# Shaping a minibinder against a winged helix-turn-helix regulator

The starting design was a 68-residue helical minibinder set against a winged helix-turn-helix transcriptional regulator from Methanobrevibacter.

Target sequence: MASLQKTLASWNLLEIKDKELLNFLVGREGGKTSILILDLILQKPYNKNQIARQLGLDYNTVNYHIKIMCDHNYVTAERFEKSVFYYPTEKFNKARHEYTILKEYVLNR

Starting binder: EDEDEDEEDEDELGDEILELISAEFGQEIQKAWLQYINSGNTAEAFRAYIRAFREFYEEELREREERQ

This is the structural model for those sequences.
Amino acid sequence: MASLQKTLASWNLLEIKDKELLNFLVGREGGKTSILILDLILQKPYNKNQIARQLGLDYNTVNYHIKIMCDHNYVTAERFEKSVFYYPTEKFNKARHEYTILKEYVLNR
Amino acid sequence: EDEDEDEEDEDELGDEILELISAEFGQEIQKAWLQYINSGNTAEAFRAYIRAFREFYEEELREREERQ
């Protein structure tokens, strides 16, 4: 606990106002993988197969993370032809500043 | 009714066309996305992406059907 508090303070995490995002990225297992996927779809929309191939991830892993992101309304889906494309929502796009802070913590801890 | 069954179609031909378009025109199509996503309008960014993508996709599909 003391070590976590010191780490949070040094990365300015105690000032994070978006507690949902904090818990999503830091407070659960798999936050690093979620970050890889989120960074990818910030570059352009992807379908789940494209995400899996680009990141070298198992499809079921991608599907799990995408479902949770959609449940949090961070990512939304839209069909084009016979494929479903995923892209970030306005909710997530508005949270990008704190996302960047939390990402640096998760990736460098 | 199980709405989750049809969440994503696994059409291999569509995937081939998607990969071809992405490889050959991905930079041009990505520009449409980037034009709007940095302004904070993600729905418009997606519409711009799909608008750019649709023309190439439909042309490639027509060409494959003509080769049959």

The binder's helix 2 lay along target L42 to P45 and reached target R53. Helix 3 covered the target strands bearing F80, F85 and Y87, largely with hydrophobic side chains. All structures and binding outcomes here were computed, not measured.

Each design edited the parent sequence, meaning the best binder so far, and only improvements were carried forward.

## Helix 3 and the target strands

The first edit was T42V. Binder T42 touched target Y87, P88, T89 and N93 and hydrogen-bonded to the backbone of P88 and E90. With valine there, predicted affinity held steady. V42 kept similar packing and its own backbone bond to E90, suggesting that the hydroxyl was dispensable.

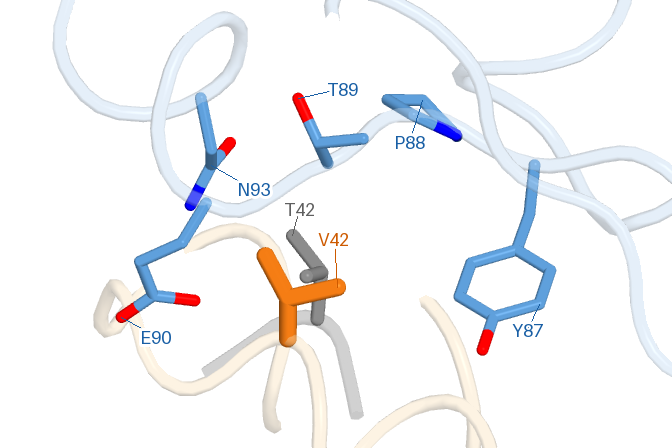
T42V, with the old side chain gray, the new one orange, and target Y87, P88, T89, E90 and N93 blue. Only one of the repeated predictions is pictured each time, with dashes for its possible hydrogen bonds; the text goes by what most predictions agree on, which may be fewer bonds.

F46H changed a binder ring nestled among target P45, E78, F85 and Y87. It rendered the binder far less potent in the prediction. No reliable pose emerged, but histidine was probably too polar for this largely hydrophobic patch.

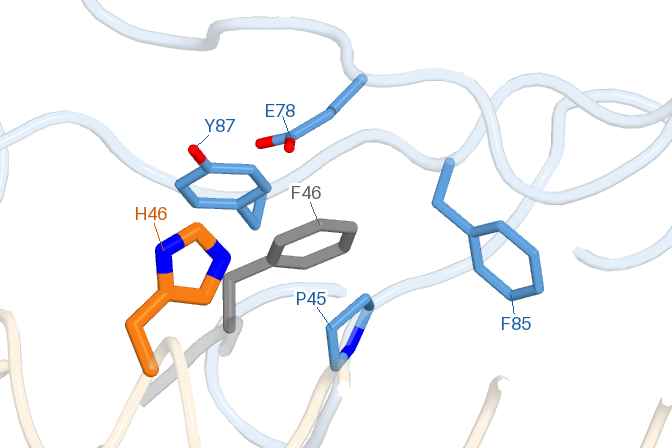
F46H overlaid on the parent pose, with target P45, E78, F85 and Y87.

F46M offered the same patch a flexible, nonpolar side chain. Compared with the parent sequence, this design lost predicted affinity, though less than with histidine. Its placement was uncertain. Methionine may have supplied the hydrophobicity without the ring's flat shape.

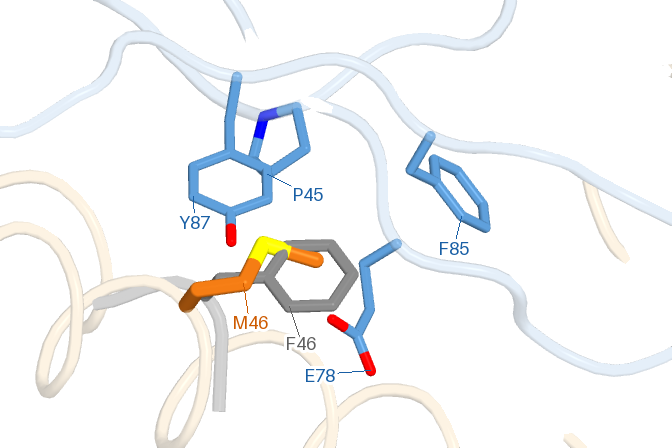
F46M beside target P45, E78, F85 and Y87.

## The acidic loop and the two helices

E8A removed a hydrogen bond to target Y59, while E19D shortened the binder's salt-bridge partner for target R53. Together they were expected to leave binding about as it was. A8 made no lasting contact and binder D11 left target K82, but D19 kept the bridge. Those loop contacts apparently mattered little.

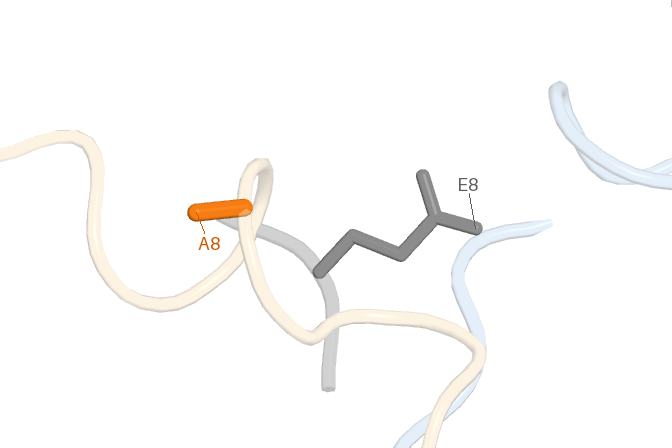
E8A, with the old binder overlaid on the new pose and no target residue near enough to draw.

I37V trimmed a binder residue whose backbone hydrogen-bonded to target N93. Judged against the parent sequence, it diminished predicted binding. The complex was not modelled confidently, and a backbone bond alone could not explain the need for an extra methyl group.

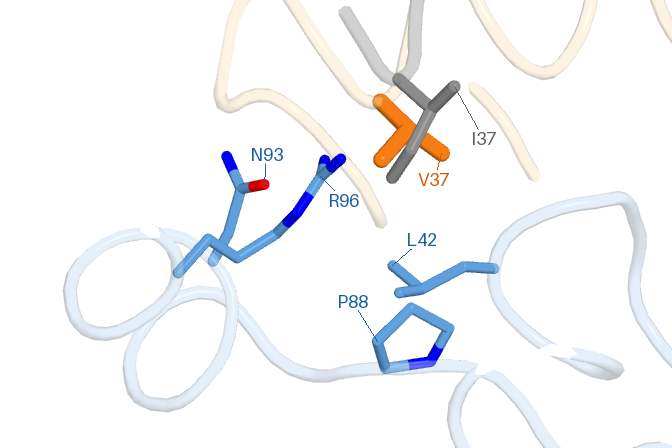
I37V near target L42, P88, N93 and R96.

D11E and Y49L came together. Binder D11 had rested on target K82, and Y49 on target K44, P45 and F85. The predicted outcome was a large loss of affinity, with no dependable pose. Losing the broad tyrosine ring was a plausible cause, although neither edit was tested alone.

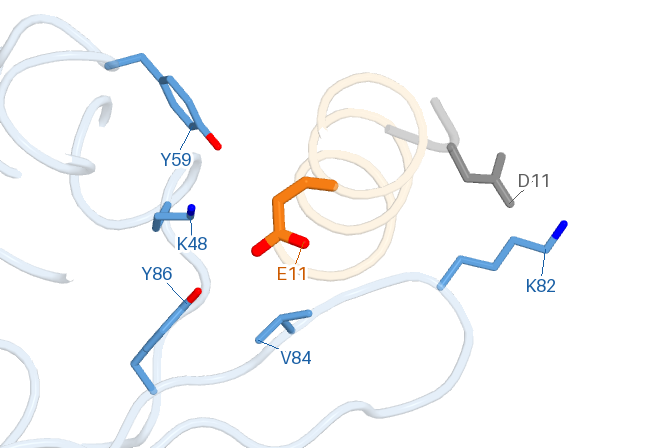
D11E overlaid on the parent pose, with target K48, Y59, K82, V84 and Y86.

The next design combined W33Y and A43R. Binder W33 had bonded to the backbone of target L42 and covered Q43, K44, P45, Y87 and P88, while A43 grazed target Y87 and E90. With both edits, predicted affinity rose, and this became the parent sequence. Y33 bonded instead to the backbone of target I41, and R43 only brushed Y87. Binder L34 and I37 gained packing on target Q43 and P88, respectively, though binder E8 lost Y59 and Y49 lost F85. The smaller ring may have let helix 2 settle closer, but arginine could also have contributed.

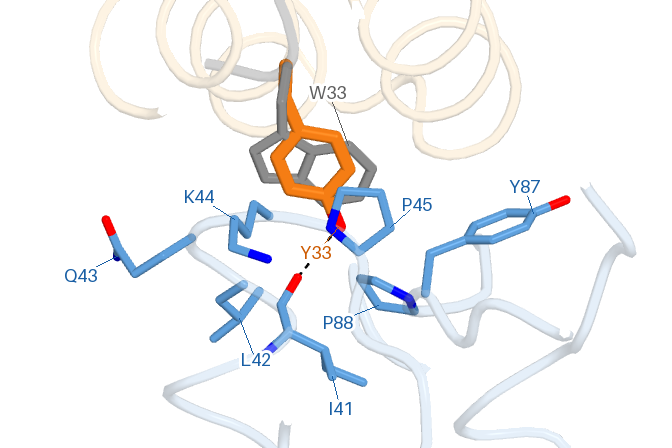
W33Y among target I41, L42, Q43, K44, P45, Y87 and P88.

## The aromatic patch and its borders

I50Y and Y57R altered binder residues lying on target F80, with Y57 also touching E81. The pair rendered the binder less potent in the prediction. Y50 reached target P45, F80 and F85, and R57 formed a salt bridge with E81. However, binder E19 lost its bridge to R53, and binder D11 and Q30 lost packing on K82 and Q43. Local gains seemingly came at the expense of the wider fit.

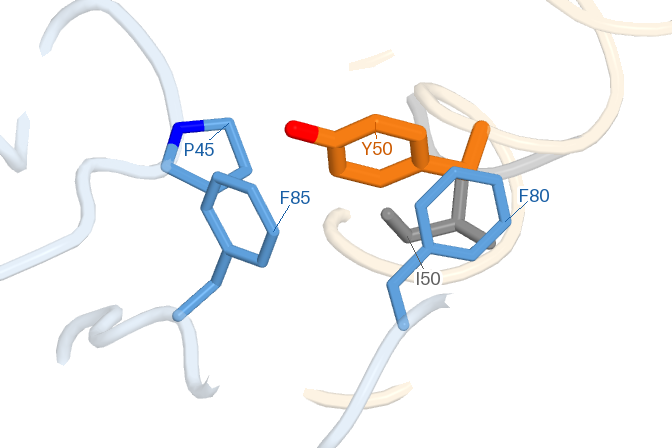
I50Y beside target P45, F80 and F85.

L18S and F46E replaced binder L18, which touched target F85, and the ring lying against P45, E78, F85 and Y87. Compared with the parent sequence, the design showed a steep loss of predicted affinity and no trustworthy pose. Both edits removed hydrophobic surface, and glutamate may also have repelled target E78.

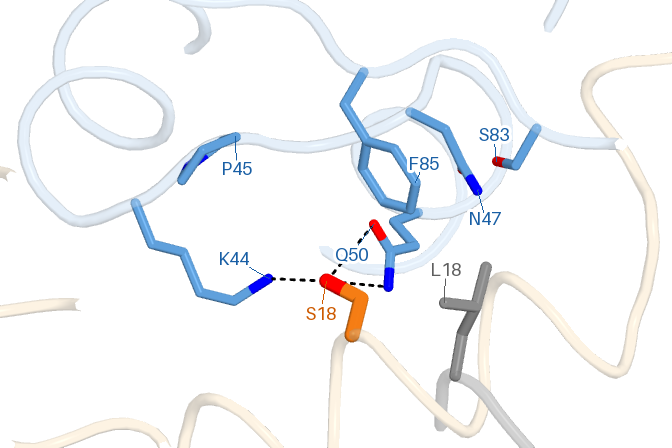
L18S near target K44, P45, N47, Q50, S83 and F85.

S22D and N41G changed marginal contacts: binder S22 skimmed target K44 and Q50, and binder N41 skimmed target E90. The edits were expected to weaken binding greatly. No convincing complex emerged, and such light contacts did not explain the loss.

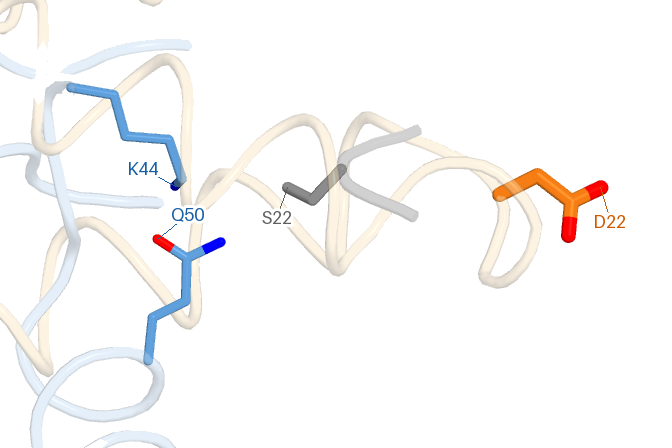
S22D overlaid on the parent pose, with target K44 and Q50.

L34N made the binder's contact with target Q43 polar, while F46L put an aliphatic side chain in place of the ring facing P45, E78, F85 and Y87. Judged against the parent sequence, they sharply diminished predicted binding and left the pose unresolved. This fitted a preference for phenylalanine at 46, though L34N might have shared responsibility.

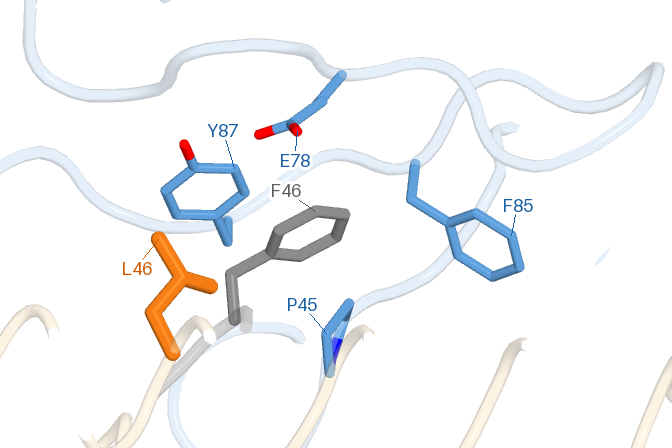
F46L overlaid on the parent pose, with target P45, E78, F85 and Y87.

D15Q accompanied I50M. Binder D15 had scarcely reached target N47 and N49, while I50 leaned on target F80. The predicted outcome was a gain of affinity, and both edits entered the parent sequence. Q15 had no stable partner, M50 spanned F80 and F85, and binder S22 gained a hydrogen bond to target Q50. Flexible methionine plausibly fitted both rings, although its effect was not separated from the removal of charge at 15.

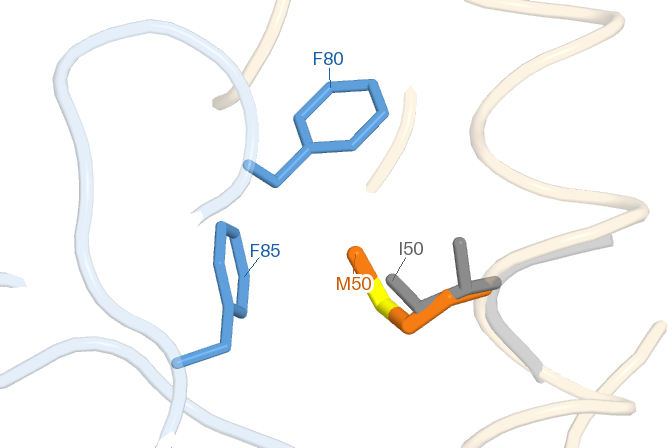
I50M against target F80 and F85.

E19K and R43N changed charged binder residues. E19 had bonded to target Q50 and R53, and in this parent sequence R43 formed a salt bridge with target E78. With these edits, predicted affinity fell steeply, and the binder could not be placed reliably. Both bridges were presumably lost, and lysine may have repelled R53.

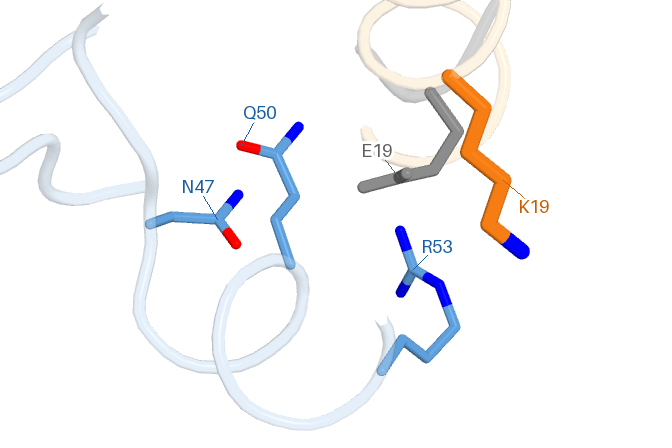
E19K overlaid on the parent pose, with target N47, Q50 and R53.

L34F enlarged the binder residue on target Q43, and M50N put a short amide where methionine had met F80 and F85. Together they rendered the binder far less potent in the prediction, with no settled pose. Asparagine probably suited the rings poorly, though crowding at 34 was also possible.

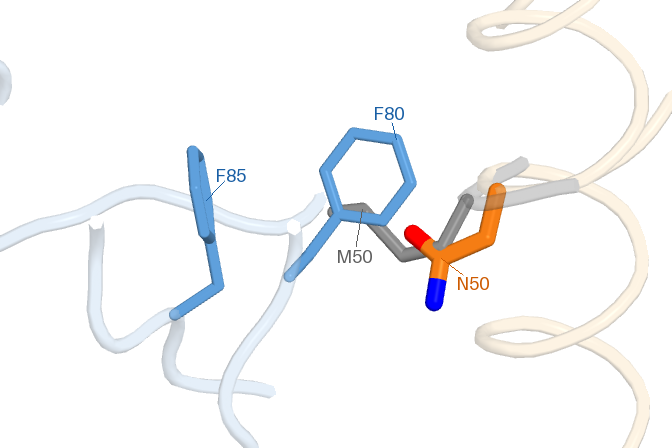
M50N beside target F80 and F85.

L18I moved the branch point of a binder side chain that by now touched target F80 and F85. Compared with the parent sequence, this design gained predicted affinity, so the edit was kept. I18 retained both partners, and binder E5 gained contact with target V84. Since the local partners were unchanged, a subtle improvement in fit seemed likely.

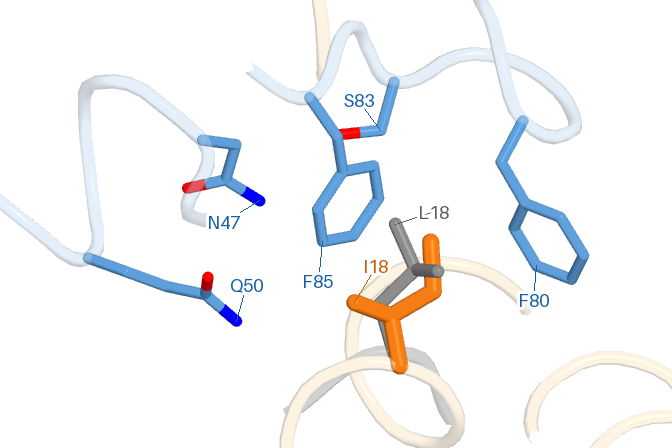
L18I among target N47, Q50, F80, S83 and F85.

## The turn between helices and the polar rim

N41E and R43T altered binder residues in faint contact with target N93 and Y87, respectively. They were expected to weaken binding severely. No secure pose showed why, but the added net negative charge may have been unfavorable near target E78 and E90.

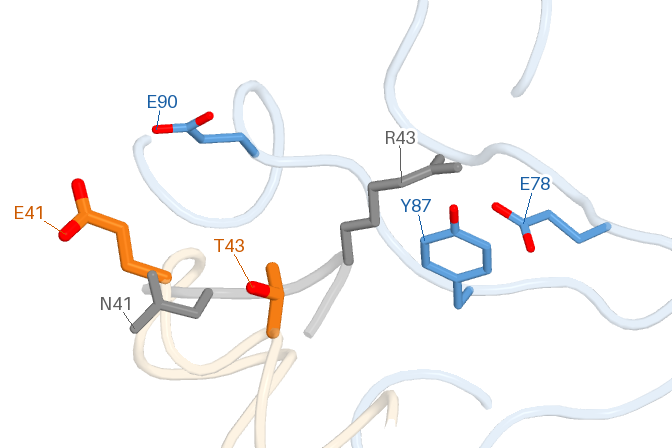
R43T and N41E overlaid on the parent pose, with target E78, Y87 and E90.

E19D returned alongside T42A. Binder E19 had engaged target Q50 and R53, while T42 touched P88, T89 and N93 and bonded to the backbone of P88 and E90. Judged against the parent sequence, the pair diminished predicted binding. D19 kept its polar bonds but lost packing on Q50, and A42 kept only a backbone bond to E90. Because E19D and T42V had each been tolerated earlier, alanine's small size was the likelier cause.

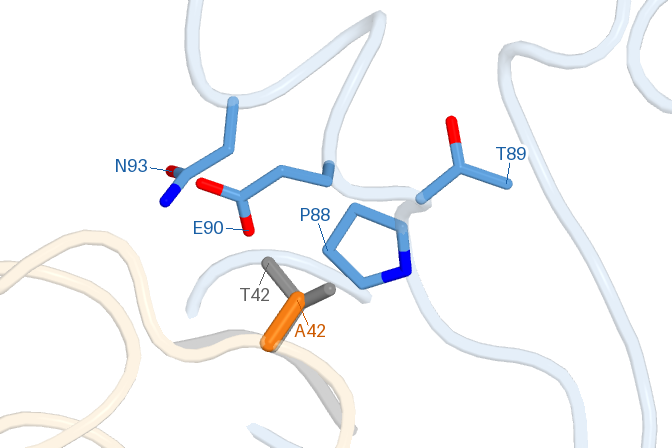
T42A near target P88, T89, E90 and N93.

E19L removed the binder's carboxylate facing target Q50 and R53. I37E added one where isoleucine had rested on target P88, its backbone bonded to N93 and R96. The predicted outcome for the pair was a large loss of affinity. L19 merely lay against R53, while E37 bridged to R96 and binder R47 to target E78. Binder S22 lost its bond to K44, and L34 its packing on Q43. The new salt bridges apparently could not repay these losses.

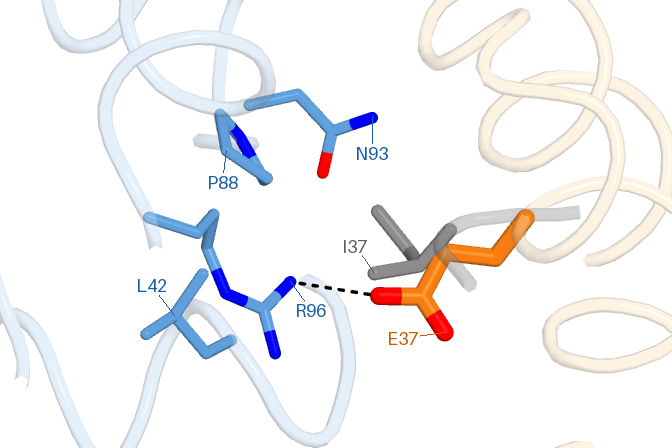
I37E near target L42, P88, N93 and R96.

## The whole interface

The best design carried D15Q, L18I, W33Y, A43R and I50M. Its complex was modelled confidently, and it was predicted to bind far better than the start.

Final binder: EDEDEDEEDEDELGQEIIELISAEFGQEIQKAYLQYINSGNTREAFRAYMRAFREFYEEELREREERQ

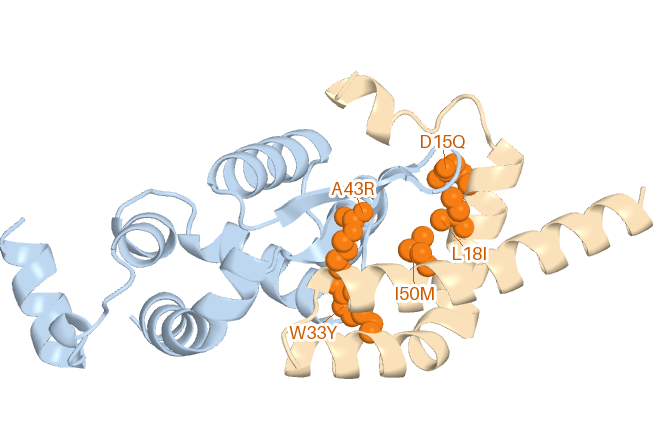
The final complex, with the target pale blue, the binder pale orange and side chains that differ from the start as orange spheres.

The predictions favored a hydrophobic center over target P45, F80, F85 and Y87. Phenylalanine at binder position 46 and isoleucine at 18 were supported by single edits, as was isoleucine at 37 beside target P88. Paired edits pointed less directly to methionine at 50, tyrosine at 33 and 49, and leucine at 34.

Around that center, they favored an acidic residue at binder position 19 facing target R53, threonine or similarly sized valine at 42, and possibly arginine at 43. They disfavored polar replacements on the aromatic patch, added negative charge around positions 37 to 43, and new salt bridges gained at the cost of existing packing.